# Side-chain swaps in a minibinder against an RNA-binding protein

The target is an RNA-binding protein, or one domain of it: MEDVEIDEGTIRLGQLLKLAGLVEHGGEAKSLIQDGEVMVNELPETRRGRQLAPGDRVSVGSETVRVTSA

The starting minibinder is: SNPGSISKTEYIRIQYRVFQSYRRNGPPAYLAQQVEEAAAAAKPPSPEEAELDRDNAILDAIVNSPEVRRAKRAYEAQ

Structure prediction before any mutation:
Amino acid sequence: MEDVEIDEGTIRLGQLLKLAGLVEHGGEAKSLIQDGEVMVNELPETRRGRQLAPGDRVSVGSETVRVTSA
Amino acid sequence: SNPGSISKTEYIRIQYRVFQSYRRNGPPAYLAQQVEEAAAAAKPPSPEEAELDRDNAILDAIVNSPEVRRAKRAYEAQ
């Protein structure tokens, strides 16, 4: 499981997917999320604008990443 | 292992830093038109969706920044 470390501020779900390489382009994140294919803390999340916090886990298929703070 | 490589975590951190800089300060001039054209092509139903579409355009543009291009090559050099 890969950690995604952020220094300050927040990251939204769609941004995380692009930055973590789970999608290639930001627009792909919108479709994937709205189709219910993305889990946050084991629950489907359909809002690409959901703000994530340290400790949150994001899953797409068999891949899971965890948001951490510096 | 390759001593010139960087971890996935460090690659993500570099992208995050460049993304936040472009959000806060605007993209550099050589990318500004790309960002504006991509954002203008979107048809957002609300101000929140418009902000998210602009952020998507920035996220796509950062792959063309020198810092992210160098980081991507270093990450992929494993």

All structures and effects on binding described here come from computation, not experiment.

## 1. D60L

The binder bearing D60L is predicted to hold the target less well than the starting design, which remains the running best. In the binder's third helix, Asp60 rests against target His25 and hydrogen-bonds to the backbone of target Gly26. A leucine side chain cannot form that bond, which may be why the variant has no reliable modelled placement.

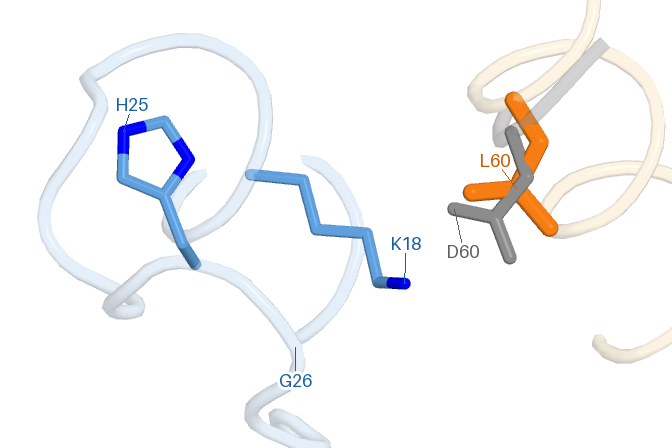
D60L beside target Lys18, His25 and Gly26, with the old side chain in gray, the new one in orange and target residues in blue. The close-ups each come from a single predicted structure, whose polar contacts are dashed; a bond that most other predictions lack is treated as absent in the text.

## 2. Q15L and L59R

Together, Q15L and L59R make for a worse predicted binder. Binder Gln15, in the first helix, contacts target Leu19 and hydrogen-bonds to its backbone, while binder Leu59, in the third, lies against target Gln15, Lys18 and Leu19. The variant's pose is uncertain, and either removing the hydrogen bond or bringing a positive charge near target Lys18 could be responsible.

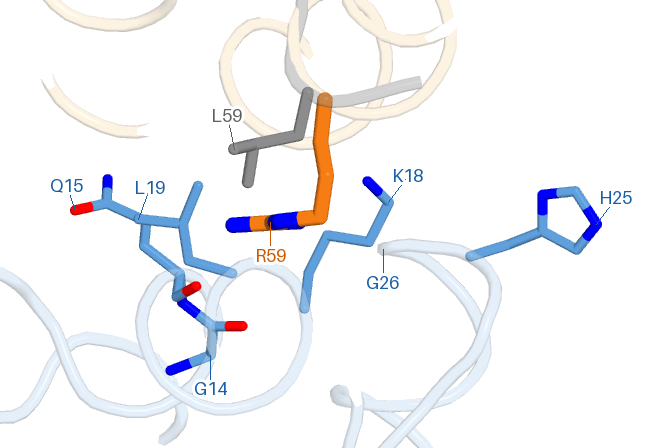
L59R laid onto the earlier design's pose, near target Gln15, Lys18 and Leu19.

## 3. T9S, L52K and N56D

Given T9S, L52K and N56D, the binder will likely bind the target better, and all three swaps are carried forward. In the third helix, Asp56 keeps the asparagine's contact with target Gly26 and adds a salt bridge to target Arg48. Binder Lys52 still touches Arg48 but gives up the leucine's contact with target Gly49. In the first helix, position 9 moves its hydrogen bond from target Glu2 to the backbone of target Asp3.

Elsewhere, binder Asp53 gains a salt bridge to target Lys30, binder Tyr16 shifts its hydrogen bond from the backbone of target Glu8 to that of Thr10, and binder Gln20 and Asp55 lose theirs. Better charge pairing plausibly explains the gain, though no swap is tested alone.

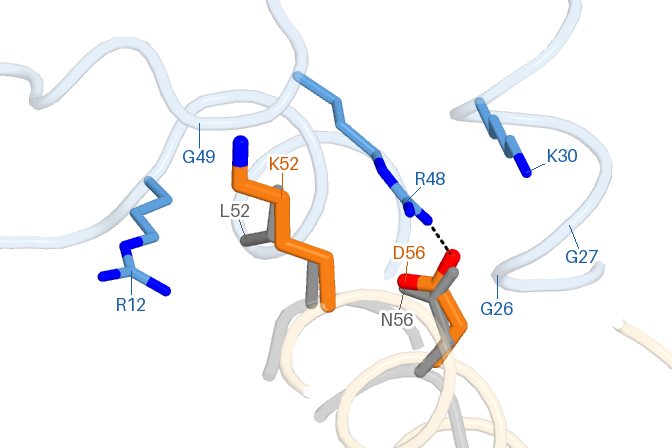
N56D and L52K near target Gly26, Lys30, Arg48 and Gly49.

## 4. R23N

For predicted binding, R23N is about neutral, and it is not kept. Since the previous step, Arg23 in the binder's first helix lies near the similarly charged target Arg12. Asparagine removes that pairing without making a lasting contact, and binder Asp55 regains its hydrogen bond to target Gln15. The repulsion seems to cost little.

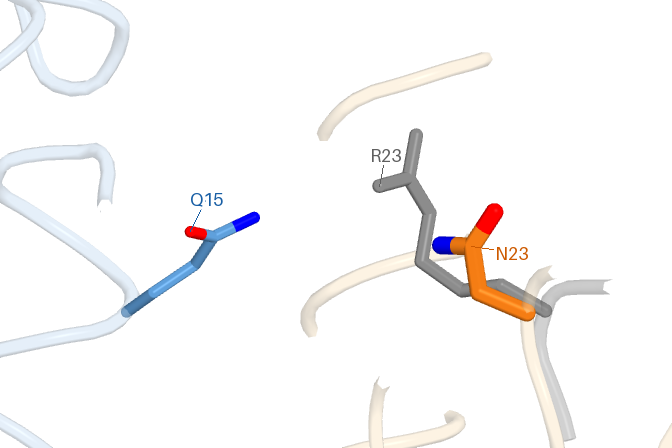
R23N shown with target Gln15.

## 5. K8L, D53N and D60N

The variant with K8L, D53N and D60N shows greatly reduced computed binding. In the running best, first-helix Lys8 touches target Glu2 and Ala20 and hydrogen-bonds to the latter's backbone. Binder Asp53 pairs with target Lys30 and Arg48, and binder Asp60 bonds to target Gly26. With all three charges removed, no dependable pose emerges, and the loss cannot be assigned to one swap.

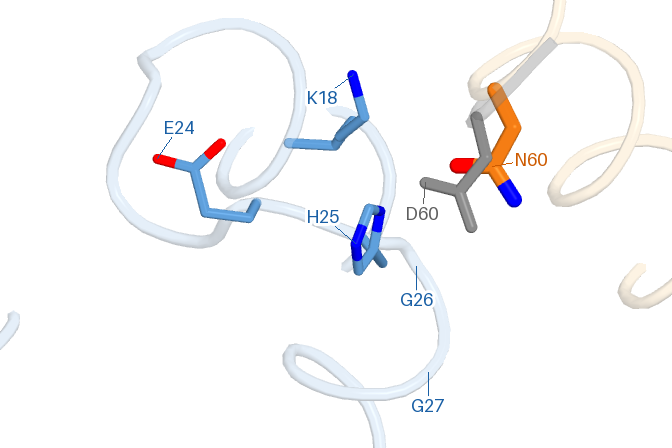
D60N near target Lys18, Glu24, His25 and Gly26.

## 6. D53H, L59K and D60T

The binder bearing D53H, L59K and D60T is expected to stick far less well than the running best. These third-helix swaps remove the acids facing target Lys30, Arg48 and Gly26, and put a lysine where leucine meets target Lys18. The new contacts are uncertain, but a more positive helix probably suits this basic surface poorly.

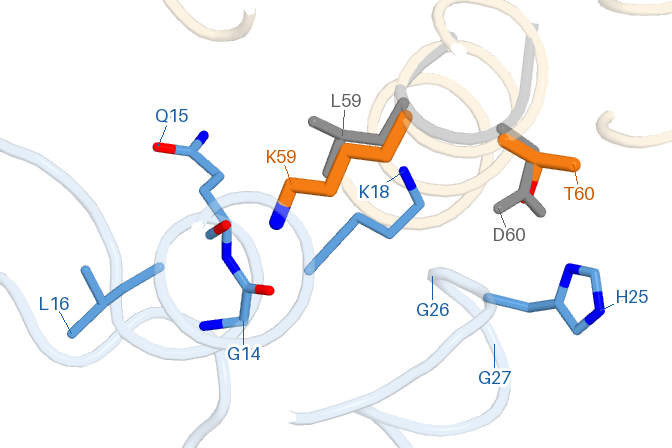
L59K and D60T laid onto the earlier design's pose, near target Gln15, Lys18, His25 and Gly26.

## 7. Q20L

Q20L makes for a far better predicted binder and joins the running best. Gln20, in the first helix, has had no stable partner since step 3, whereas leucine settles against target Glu8. Its neighbours engage too: binder Arg17 forms a salt bridge with target Asp7, and binder Ser9 and Tyr16 hydrogen-bond to the backbones of target Glu5 and Ile11, respectively. Leucine favors helices and can cover the nonpolar stem of a glutamate, so it may seat this whole helix more snugly.

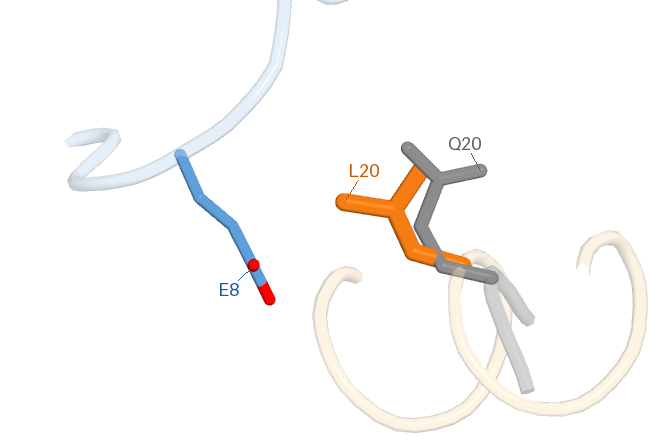
Q20L beside target Glu8.

## 8. E51R

If the binder is given E51R, it will likely bind the target worse. In the running best, third-helix Glu51 and Asp55 both form salt bridges with target Arg12. Arginine at position 51 finds no regular partner, and both bridges disappear. A new one between binder Lys8 and target Glu2 apparently fails to offset the charge reversal.

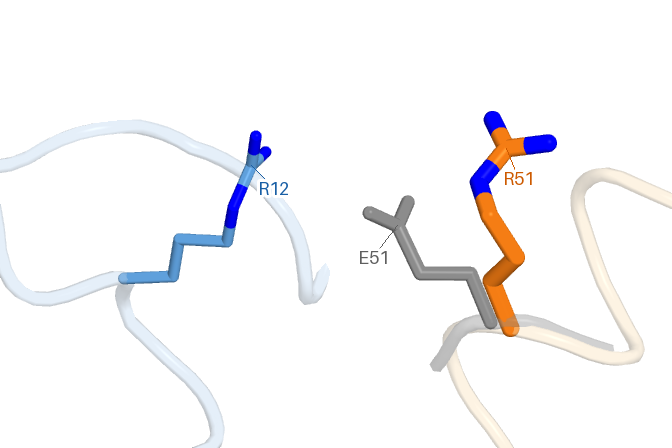
E51R beside target Arg12.

## 9. Q15K

For modelled binding, Q15K is strongly detrimental. Like the glutamine, binder Lys15 contacts target Leu19 and hydrogen-bonds to its backbone, so the local contacts do not explain the result. Farther away, binder Lys8 and Ser9 lose their bonds to the target backbone, and binder Asp56 moves from target Gly26 to Lys18. A positive charge near target Lys18 may unsettle the wider fit.

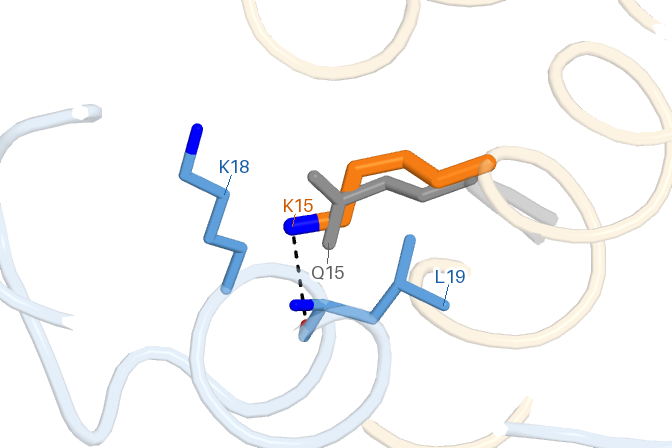
Q15K near target Lys18 and Leu19.

## 10. Y16N and D60N

The variant with Y16N and D60N shows much weaker predicted binding. In the first helix, Tyr16 lies against target Ile6, Ile11 and Leu19 and hydrogen-bonds to the target backbone at Thr10 and Ile11. Asparagine is probably too small and polar to fill that role. However, the variant cannot be placed with confidence, and the loss of binder Asp60 may also contribute.

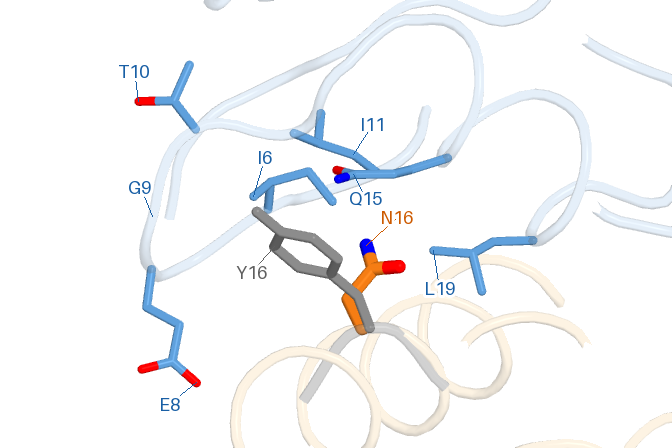
Y16N laid onto the earlier design's pose, among target Ile6, Thr10, Ile11 and Leu19.

## 11. L20R

The binder bearing L20R is predicted to stick far less well than the running best. Locally the swap looks attractive, since Arg20 still touches target Glu8 and adds a salt bridge to it and a hydrogen bond to its backbone. Yet binder Ser9 loses its bond to target Glu5, and binder Arg17 its bridge to target Asp7. Both contacts arrive with leucine in step 7, which suggests that the seating of the helix matters more than an extra charge pair.

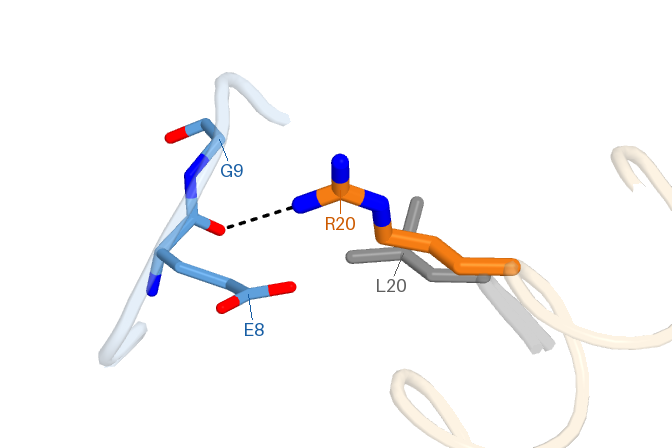
L20R near target Glu8 and Gly9.

## 12. K52L and I62M

K52L and I62M, both in the third helix, make for a far worse computed binder. Leu52 contacts target Arg48 and Gly49 and forms a backbone hydrogen bond with Arg48, while Met62, like the isoleucine, only grazes target Leu19. Binder Glu51 and Asp55 lose their salt bridges to target Arg12. That may contribute, but the contacts do not clearly account for so large a drop.

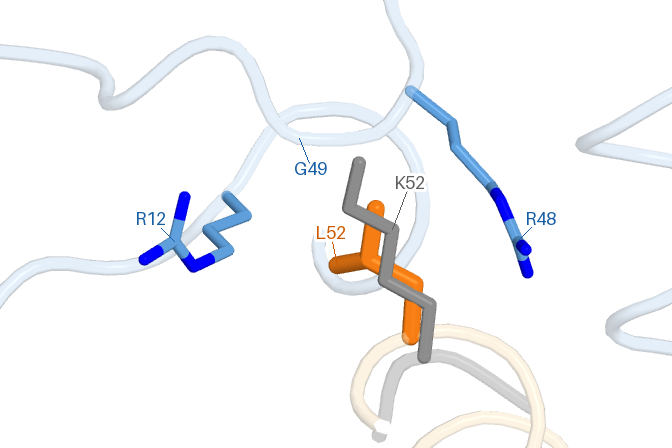
K52L near target Arg12, Arg48 and Gly49.

## 13. D53N and D60E

Given D53N and D60E, the binder will likely bind far worse. Asn53 lacks the charge for a salt bridge with target Arg48. Glu60 keeps its charge but is longer, and may fit poorly against target His25 and Gly26. No trustworthy pose is obtained, and the effects of these conservative swaps cannot be separated.

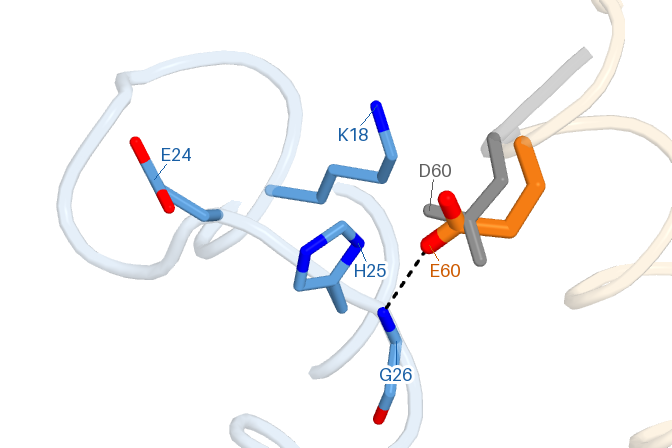
D60E near target Lys18, Glu24, His25 and Gly26.

## 14. P45N and V63E

For predicted binding, P45N with V63E is beneficial, and both swaps are kept. Binder position 45, in a loop, has no persistent target contact with either side chain. In the third helix, Val63 only brushes target Lys18, whereas glutamate forms a salt bridge with it. This is the more visible explanation, though an effect of the loop cannot be excluded.

Binder Arg13 also gains a hydrogen bond to the backbone of target Glu5, while binder Leu59 loses its backbone bond with target Lys18. The bridges from binder Glu51 and Asp55 to target Arg12 vanish again, so they appear dispensable here.

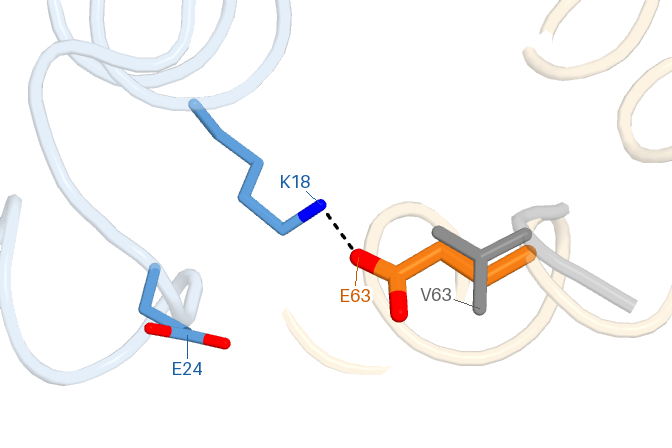
V63E near target Lys18 and Glu24.

## 15. R17E and D53P

The variant with R17E and D53P shows sharply reduced modelled binding. At binder position 17, a salt bridge with target Asp7 becomes a meeting of two negative charges, and contact with target Glu8 is lost. Pro53 forfeits the bridges to target Lys30 and Arg48 and may distort the third helix. Binder Ser9 and Arg13 also lose their bonds to target Glu5, so both helices probably suffer.

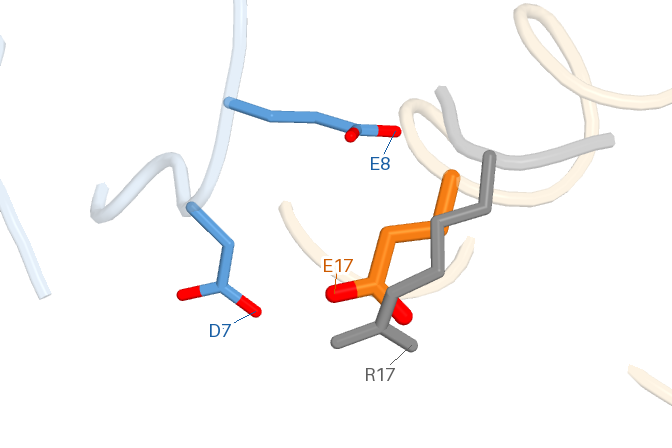
R17E near target Asp7 and Glu8.

## 16. K8W, R13K and E51A

The binder bearing K8W, R13K and E51A is expected to hold the target less well than the running best. Trp8 reaches target Val4 and Val65 as well as Glu2 and Ala20, but drops the hydrogen bond to Ala20. Binder Lys13 keeps the salt bridge with target Glu5 without bonding to its backbone, and Ala51 gives up a marginal contact with target Arg12. The added packing seemingly does not repay the lost hydrogen bonds.

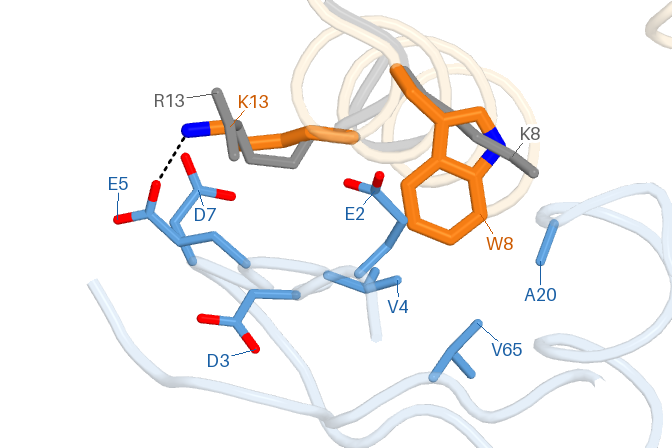
K8W and R13K near target Glu2, Val4, Glu5, Asp7, Ala20 and Val65.

## The best design and what the target wants

The best design comes from step 14 and is predicted to bind far better than the start. It carries T9S, Q20L, P45N, L52K, N56D and V63E: SNPGSISKSEYIRIQYRVFLSYRRNGPPAYLAQQVEEAAAAAKPNSPEEAEKDRDDAILDAIENSPEVRRAKRAYEAQ

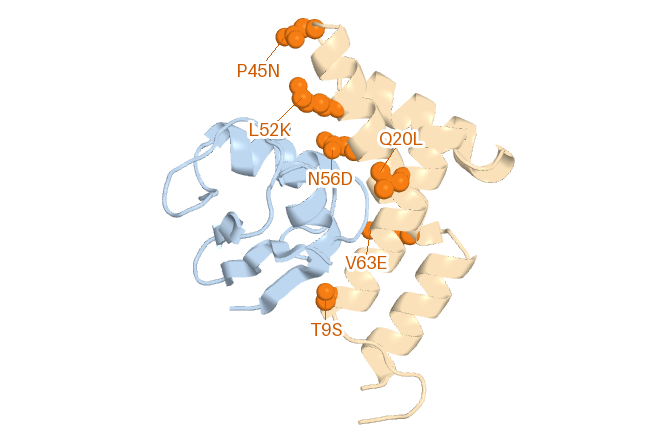
The final complex, with the target in pale blue, the binder in pale orange and side chains that differ from the start as orange spheres.

The predictions favor a first helix that combines nonpolar packing with hydrogen bonds to the target backbone. Binder Ile12 and Tyr16 cover target Val4, Ile6, Ile11, Leu19 and Ala20, and binder Phe19 meets target Gln15. Binder Lys8, Ser9, Arg13, Gln15 and Tyr16 supply the hydrogen bonds, while Arg13 and Arg17 pair with target Glu5 and Asp7. The clearest single preferences are leucine over glutamine or arginine at binder position 20, and glutamine over lysine at 15.

On the third helix, they favor acids around a nonpolar Leu59, with Lys52 retained. Binder Glu49, Asp53 and Asp56 engage target Arg48, with Asp53 also reaching target Lys30. Binder Asp60 bonds to target Gly26, and binder Glu63 pairs with target Lys18.

The predictions argue against positive charge at binder positions 15, 20 and 51, and against leucine at 60. Other replacements of Asp60, loss of Tyr16, Arg17 or Asp53, and basic residues at 59 also look best avoided, although that evidence comes only from combined swaps.